The target is ribosome modulation factor from Gammaproteobacteria.

Target sequence: MKRQKRDQTERAFVKGYQAGIEGRSKSLCPHESGLARQQWLNGWRESRMDQWDGYSRLAQVQKITNLHPMSMSG

Starting nanobody, numbered sequentially along the chain: QVQLQESGGGLVQAGGSLRLSCAASGSLSSNNVMGWYRQAPGKEREFVAAIFYGGSAEYADSVKGRFTISRDNAKNTVYLQMNSLKPEDTAVYYCAVARKRGTWQIYWGQGTQVTVSS

Predicted complex (target, then binder):
């Protein structure tokens, strides 16, 4: 029973993550309560954090192309 | 592995418009951020615009209101509509994709030249 419930909540996390990636509102969560709802929302929130992390990594690549000398700080 | 093919660059008069495209090929999941960057001669590569998979977009202040980024997820293609072009927009424009697959991986295109004549 707990293993089956844990598998369901892992699936809910993945679905929530995908909904967040697709830009869907967290209000569209299909779970009314319980661990499934909690995991869906956790997945949704994780996807938002991941999206901003990905954007931030792109912005940091600009510093790699900077021709400014690194010798003195090095 | 992701490969990026840019198109749409060229020469245009000030005030004109261009539309850049960048098609991503290879295995690209939905967890990605696509963007455009530019580098003018003698300057650092600078952020122009980025778009999340769900369609939310971020812009550099210098292009807000003139440039629009969009994407077609079915084609894994990102676009940059550039209107009201100024000579200051002259640069090589690069397409980029950040994809998460365990860790974040960054892929860059070869760049396409945009030249705005006054």

All structures and binding outcomes here are predictions from a computed model of the interface, not measurements.

## Step 1: N31L and I106L

Binder N31, in CDR1, hydrogen-bonds to target Y17 and lies against I21, while binder I106, in CDR3, rests on target R57 and L58. What happens when both become leucine?

Predicted binding is stronger, and this design becomes the reference. L31 gives up the hydrogen bond but spans target I21, D50 and Q51; L106 keeps only target L58. Broader nonpolar packing at position 31 may explain the gain, though the two substitutions cannot be separated.

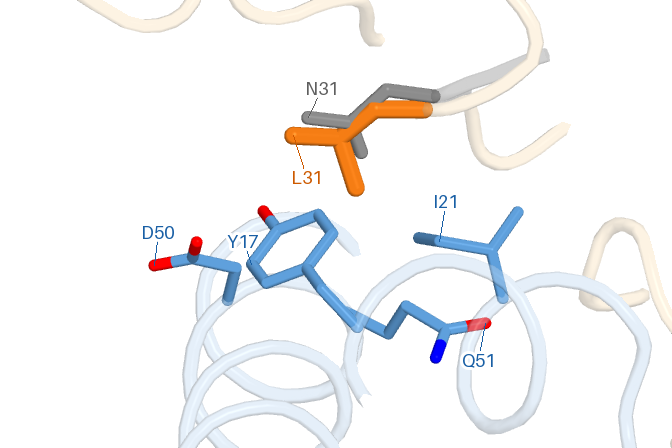
N31L near target Y17, I21, D50 and Q51, with the old binder laid onto the new pose, the old side chain gray, the new one orange and target residues blue. Each close-up shows one of several predicted models, with close polar atoms joined by dashes; only those that persist from model to model count as bonds in the text.

## Step 2: S30A and E58I

Binder S30 only grazes target Q18 and I21, and binder E58, in CDR2, lies against target W52 and Y55. What do S30A and E58I do?

Predicted affinity is essentially unchanged, so the reference stays. A30 grazes target I21, I58 meets the same aromatic rings as the glutamate, and binder F47 loses target A59. Neither the serine's hydroxyl nor the glutamate's charge seems essential.

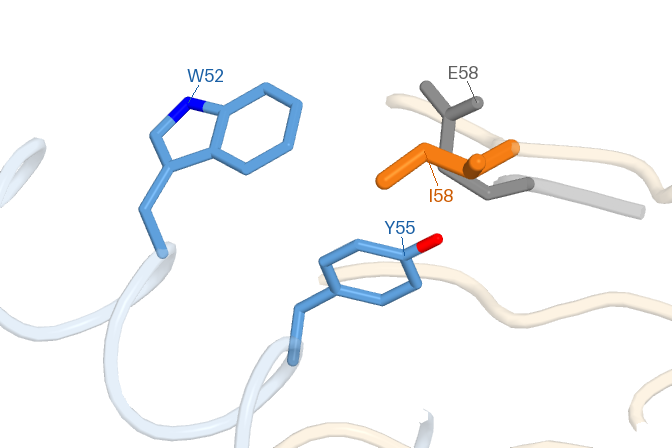
E58I beside target W52 and Y55.

## Step 3: G54D and E58G

Binder G54, in CDR2, skims target I21, E22 and G23, while binder E58 leans on target W52 and Y55. How does G54D fare alongside E58G?

The modelled interaction gets weaker, and neither is kept. D54 contacts target E22 and G23 and forms a salt bridge with R48, but G58 hardly reaches target Y55, and binder L106 loses target L58. In this setting, the lost packing may outweigh the new charge pair.

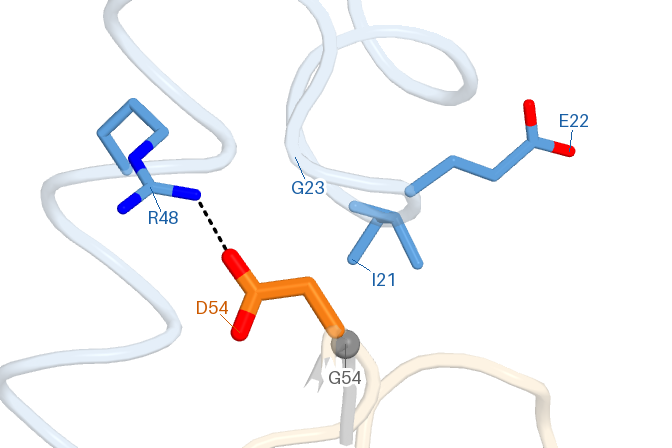
G54D with target I21, E22, G23 and R48.

## Step 4: L31N and F52I

Binder L31 covers target I21, D50 and Q51, and binder F52, in CDR2, sits against target Q51, W52 and Y55. What follows from L31N with F52I?

Predicted affinity decreases sharply, and the pair is dropped. The model finds no reliable placement for the binder, so new contacts cannot be read. Changing both residues that meet target Q51 may be disruptive, but neither can be blamed alone.

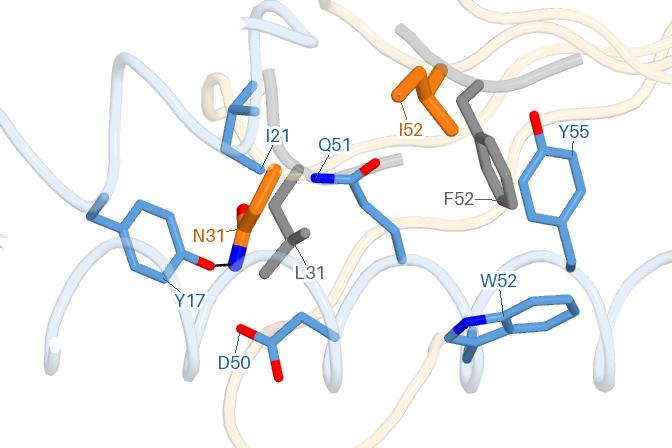
L31N and F52I with target Y17, I21, D50, Q51, W52 and Y55.

## Step 5: F52I and L106I

Binder F52 touches target Q51, W52 and Y55, and binder L106 touches target L58. What if both become isoleucine?

Predicted binding is much weaker, with no dependable pose, and the reference stands. Isoleucine at 106 was compatible with a pose in the starting design, so suspicion falls on F52I in its present surroundings.

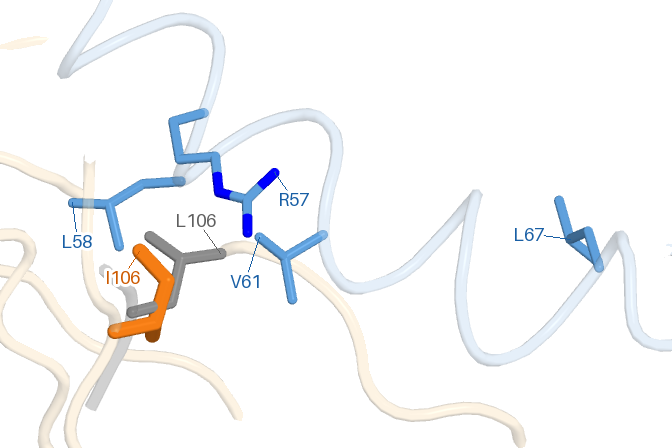
L106I with target R57, L58, V61 and L67.

## Step 6: A98L and Y107Q

In CDR3, binder A98 meets target L58, while binder Y107 has no consistent partner on the target. What is the effect of A98L with Y107Q?

The pair is expected to reduce affinity greatly and is discarded. The binder's position becomes uncertain. An alanine already touching the target may leave little room for leucine, although losing the tyrosine could also unsettle the loop.

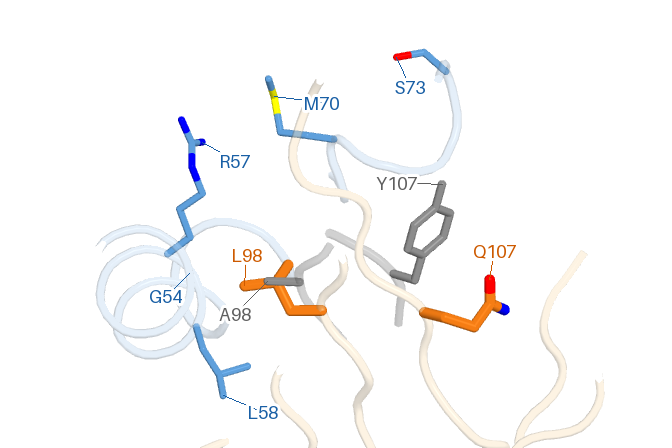
A98L and Y107Q with target G54, R57, L58, M70 and S73.

## Step 7: F52Q and Q105A

Binder F52 presses against target Q51, W52 and Y55; binder Q105, in CDR3, makes no lasting target contact. How do F52Q and Q105A compare with the reference?

Predicted affinity is far lower, so both are set aside. No trustworthy complex emerges. A polar amide is probably a poor partner for the target's aromatic rings, though Q105A may contribute.

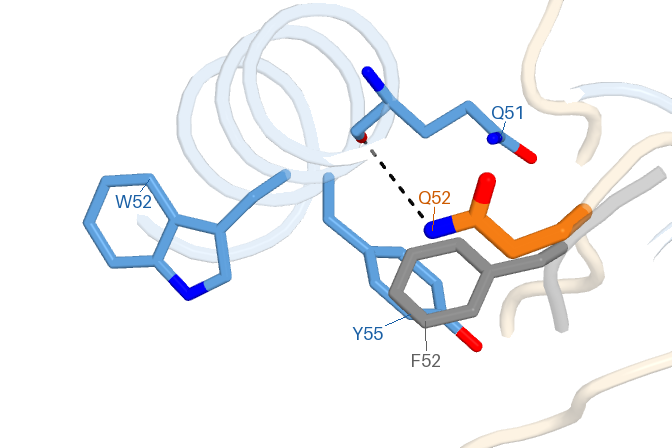
F52Q beside target Q51, W52 and Y55.

## Step 8: E58L and A98I

Binder E58 contacts target W52 and Y55, and binder A98 contacts target L58. What comes of the hydrophobic substitutions E58L and A98I?

The modelled interaction gets much weaker, leaving the reference in place, and the binder cannot be positioned with confidence. Since the similar E58I was tolerated in step 2, crowding at position 98 is the likelier cause, in keeping with step 6.

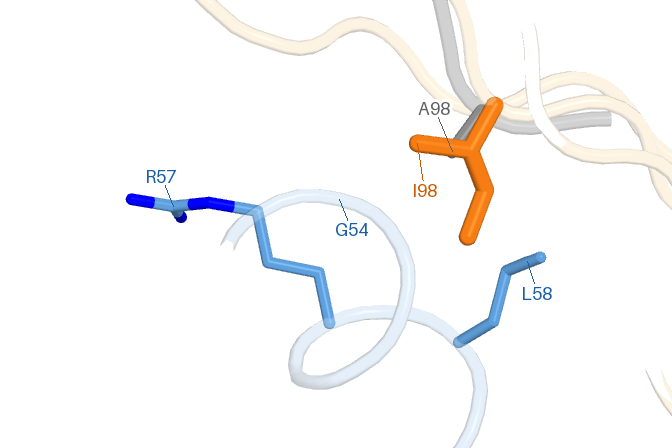
A98I near target G54, R57 and L58, with the variant laid onto the earlier design's pose.

## Step 9: F52V and A98P

Binder F52 lies on target Q51, W52 and Y55, and binder A98 on target L58. What happens with F52V and A98P?

Predicted affinity decreases steeply, and neither is carried forward. The pose is unresolved. Valine may be too short to reach the target's rings, while proline removes a backbone NH and could distort the base of CDR3.

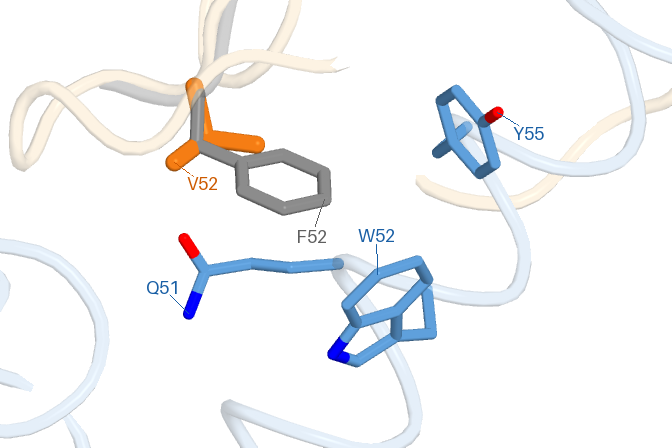
F52V near target Q51, W52 and Y55, with the variant laid onto the earlier design's pose.

## Step 10: F52L and Y53F

Next to binder F52, which meets target Q51, W52 and Y55, binder Y53 rests on target I21. What do F52L and Y53F change?

Predicted binding is weaker, and the reference is retained. F53 still meets target I21, but L52 only brushes target Q51 and Y55. Binder F47 also loses target Y55, and binder L106 loses target L58. Looser packing around position 52 seems a better explanation than the missing hydroxyl.

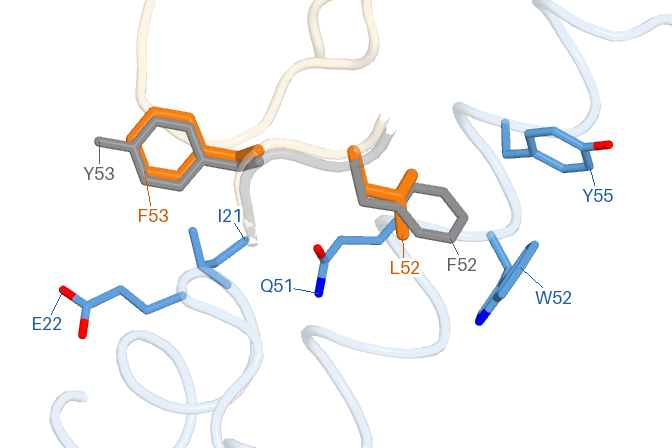
F52L and Y53F with target I21, E22, Q51, W52 and Y55.

## Step 11: W104V and L106M

Binder W104, in CDR3, lies across target D50, D53, G54 and R57 and hydrogen-bonds to D53. Binder L106 meets target L58. What is the result of W104V with L106M?

Predicted affinity is much lower, no convincing pose remains, and the pair is rejected. Valine offers neither tryptophan's broad face nor its hydrogen-bonding NH, which plausibly accounts for the loss. Methionine's share is unknown.

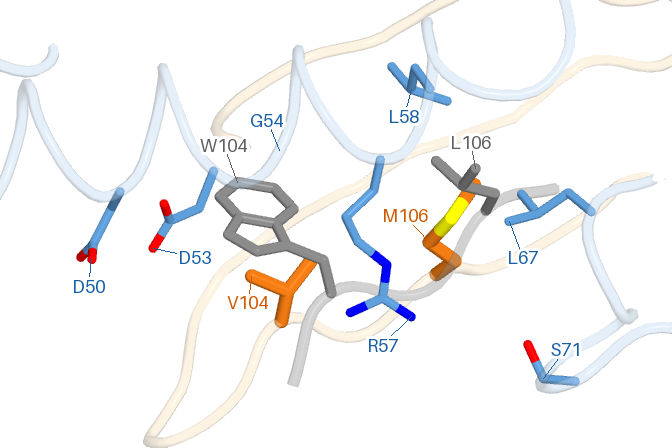
W104V and L106M with target D50, D53, G54, R57, L58, L67 and S71.

## Step 12: A50H and V97T

Binder A50, in CDR2, sits against target Y55, and binder V97, in CDR3, is just within reach of target L58. How does the design respond to A50H and V97T?

These substitutions are expected to reduce affinity severely and are not kept. The model cannot settle on a complex. Histidine may crowd the target's tyrosine where a methyl group fitted, although the polar threonine could also matter.

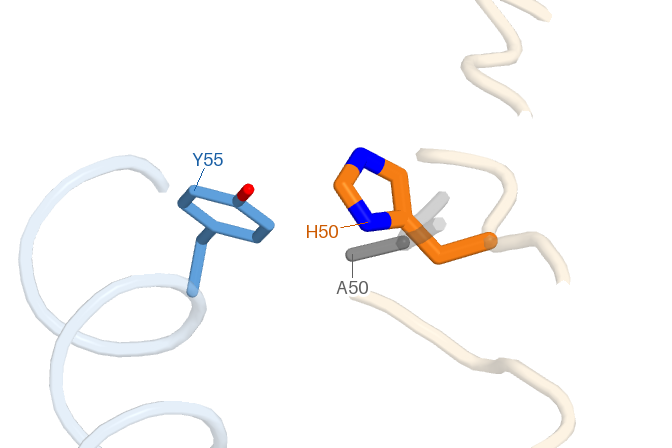
A50H beside target Y55.

## Step 13: F52I and E58G

Binder F52 and E58 both lean on target W52 and Y55, and F52 also reaches target Q51. What happens when F52I is paired with E58G?

Predicted affinity increases, making this the new reference. I52 keeps the phenylalanine's partners, G58 scarcely touches target Y55, and binder F47 and A96 gain contact with target L58.

Both substitutions appeared earlier in pairs that lost ground, so context matters. Removing the side chain at binder position 58 may let the target's rings settle against the smaller isoleucine.

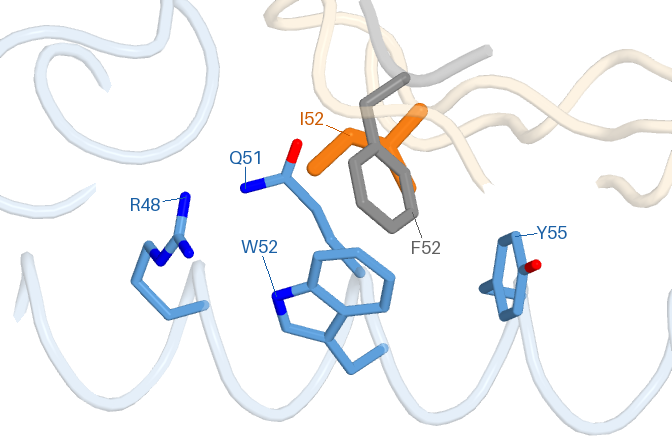
F52I with target R48, Q51, W52 and Y55.

## Step 14: L31A and G58R

Binder L31 spans target I21, D50 and Q51, while binder G58 has only a glancing contact with target Y55. What do L31A and G58R do?

The modelled interaction gets far weaker, and the step 13 design remains the reference. There is no reliable pose to inspect. Alanine lacks leucine's reach, and arginine may refill space that the I52 arrangement needs; either could be responsible.

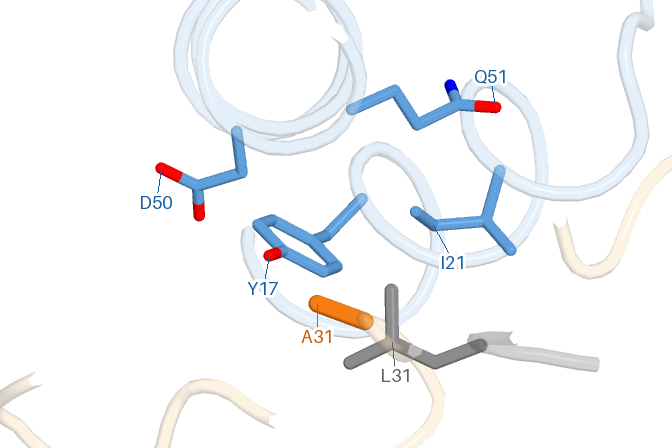
L31A with target Y17, I21, D50 and Q51.

## Step 15: G54D and L106I

Binder G54 now shares a backbone-to-backbone hydrogen bond with target I21, and binder L106 rests on target L58. How does G54D fare with L106I?

Predicted binding is stronger, and both enter the reference. D54 touches target G23, in a loop, and forms a salt bridge with target R48. I106 keeps target L58, although binder F47, A96 and A98 lose it.

The charge pair is a plausible source of the gain. It also formed in step 3 without a net benefit, so its value may depend on having isoleucine at binder position 52 or 106.

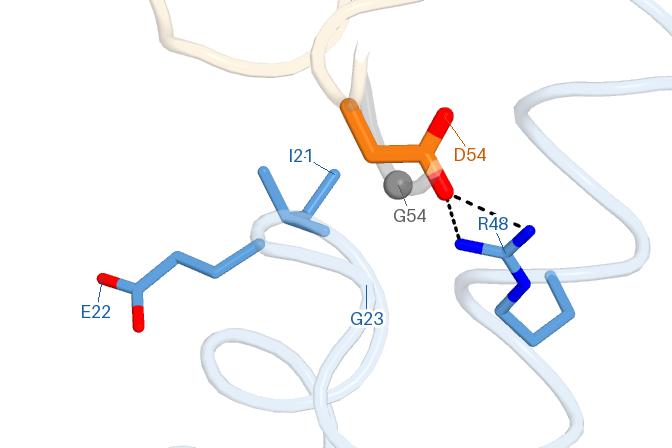
G54D beside target I21, E22, G23 and R48.

## Step 16: L31T and I106L

Binder L31 lies against target I21, D50 and Q51, and binder I106 against target L58. What follows from L31T with I106L?

Predicted affinity is far lower, and the pair is not adopted. T31 meets target Y17 and I21 but misses D50 and Q51, while L106 shifts to target V61. Binder Y53 gains packing on target E22 and a backbone hydrogen bond to Q51, and binder W104 gains target D50, yet these do not compensate. Because L106 served in earlier references, the shorter, more polar residue at 31 is the likelier cause.

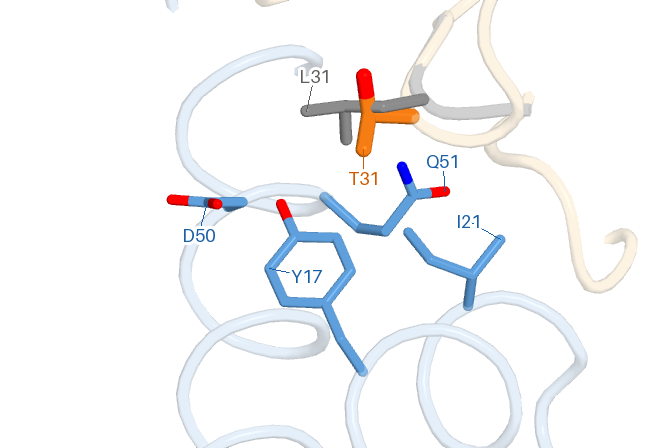
L31T with target Y17, I21, D50 and Q51.

## What the target wants

The best design comes from step 15 and differs from the start by N31L, F52I, G54D and E58G. Its predicted binding is much stronger than the start's, with moderate confidence in the modelled interface.

Final sequence: QVQLQESGGGLVQAGGSLRLSCAASGSLSSLNVMGWYRQAPGKEREFVAAIIYDGSAGYADSVKGRFTISRDNAKNTVYLQMNSLKPEDTAVYYCAVARKRGTWQIYWGQGTQVTVSS

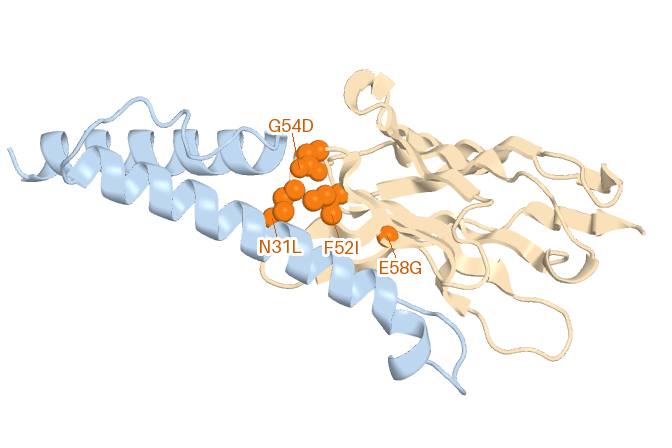
The whole final complex, with the target pale blue, the binder pale orange and side chains that differ from the start as orange spheres.

The predictions favor nonpolar packing on a largely helical surface. Leucine at binder 31 links target I21, D50 and Q51, with binder Y53 also on I21. Target Q51, W52 and Y55 suit a hydrophobic residue at binder 52: phenylalanine, or isoleucine when binder 58 is glycine. Binder A50 fits against target Y55, binder V33 and I106 cover target L58, and binder W104 lays its ring over target D53, G54 and R57 while hydrogen-bonding to D53.

Complementary charges accompany this packing, with binder D54 facing target R48 and binder K100 facing target D50. The framework contributes too, as binder Y37 hydrogen-bonds to the backbone of target L58, A59 and V61, and binder W108 rests on V61.

The predictions disfavor shorter or polar residues at binder 31, glutamine, valine or leucine at 52, replacing the alanines at 50 and 98 with larger residues, and losing W104. Each of these lessons rests on paired substitutions, and the same substitution can fare differently with different neighbours, so they are best applied to combinations.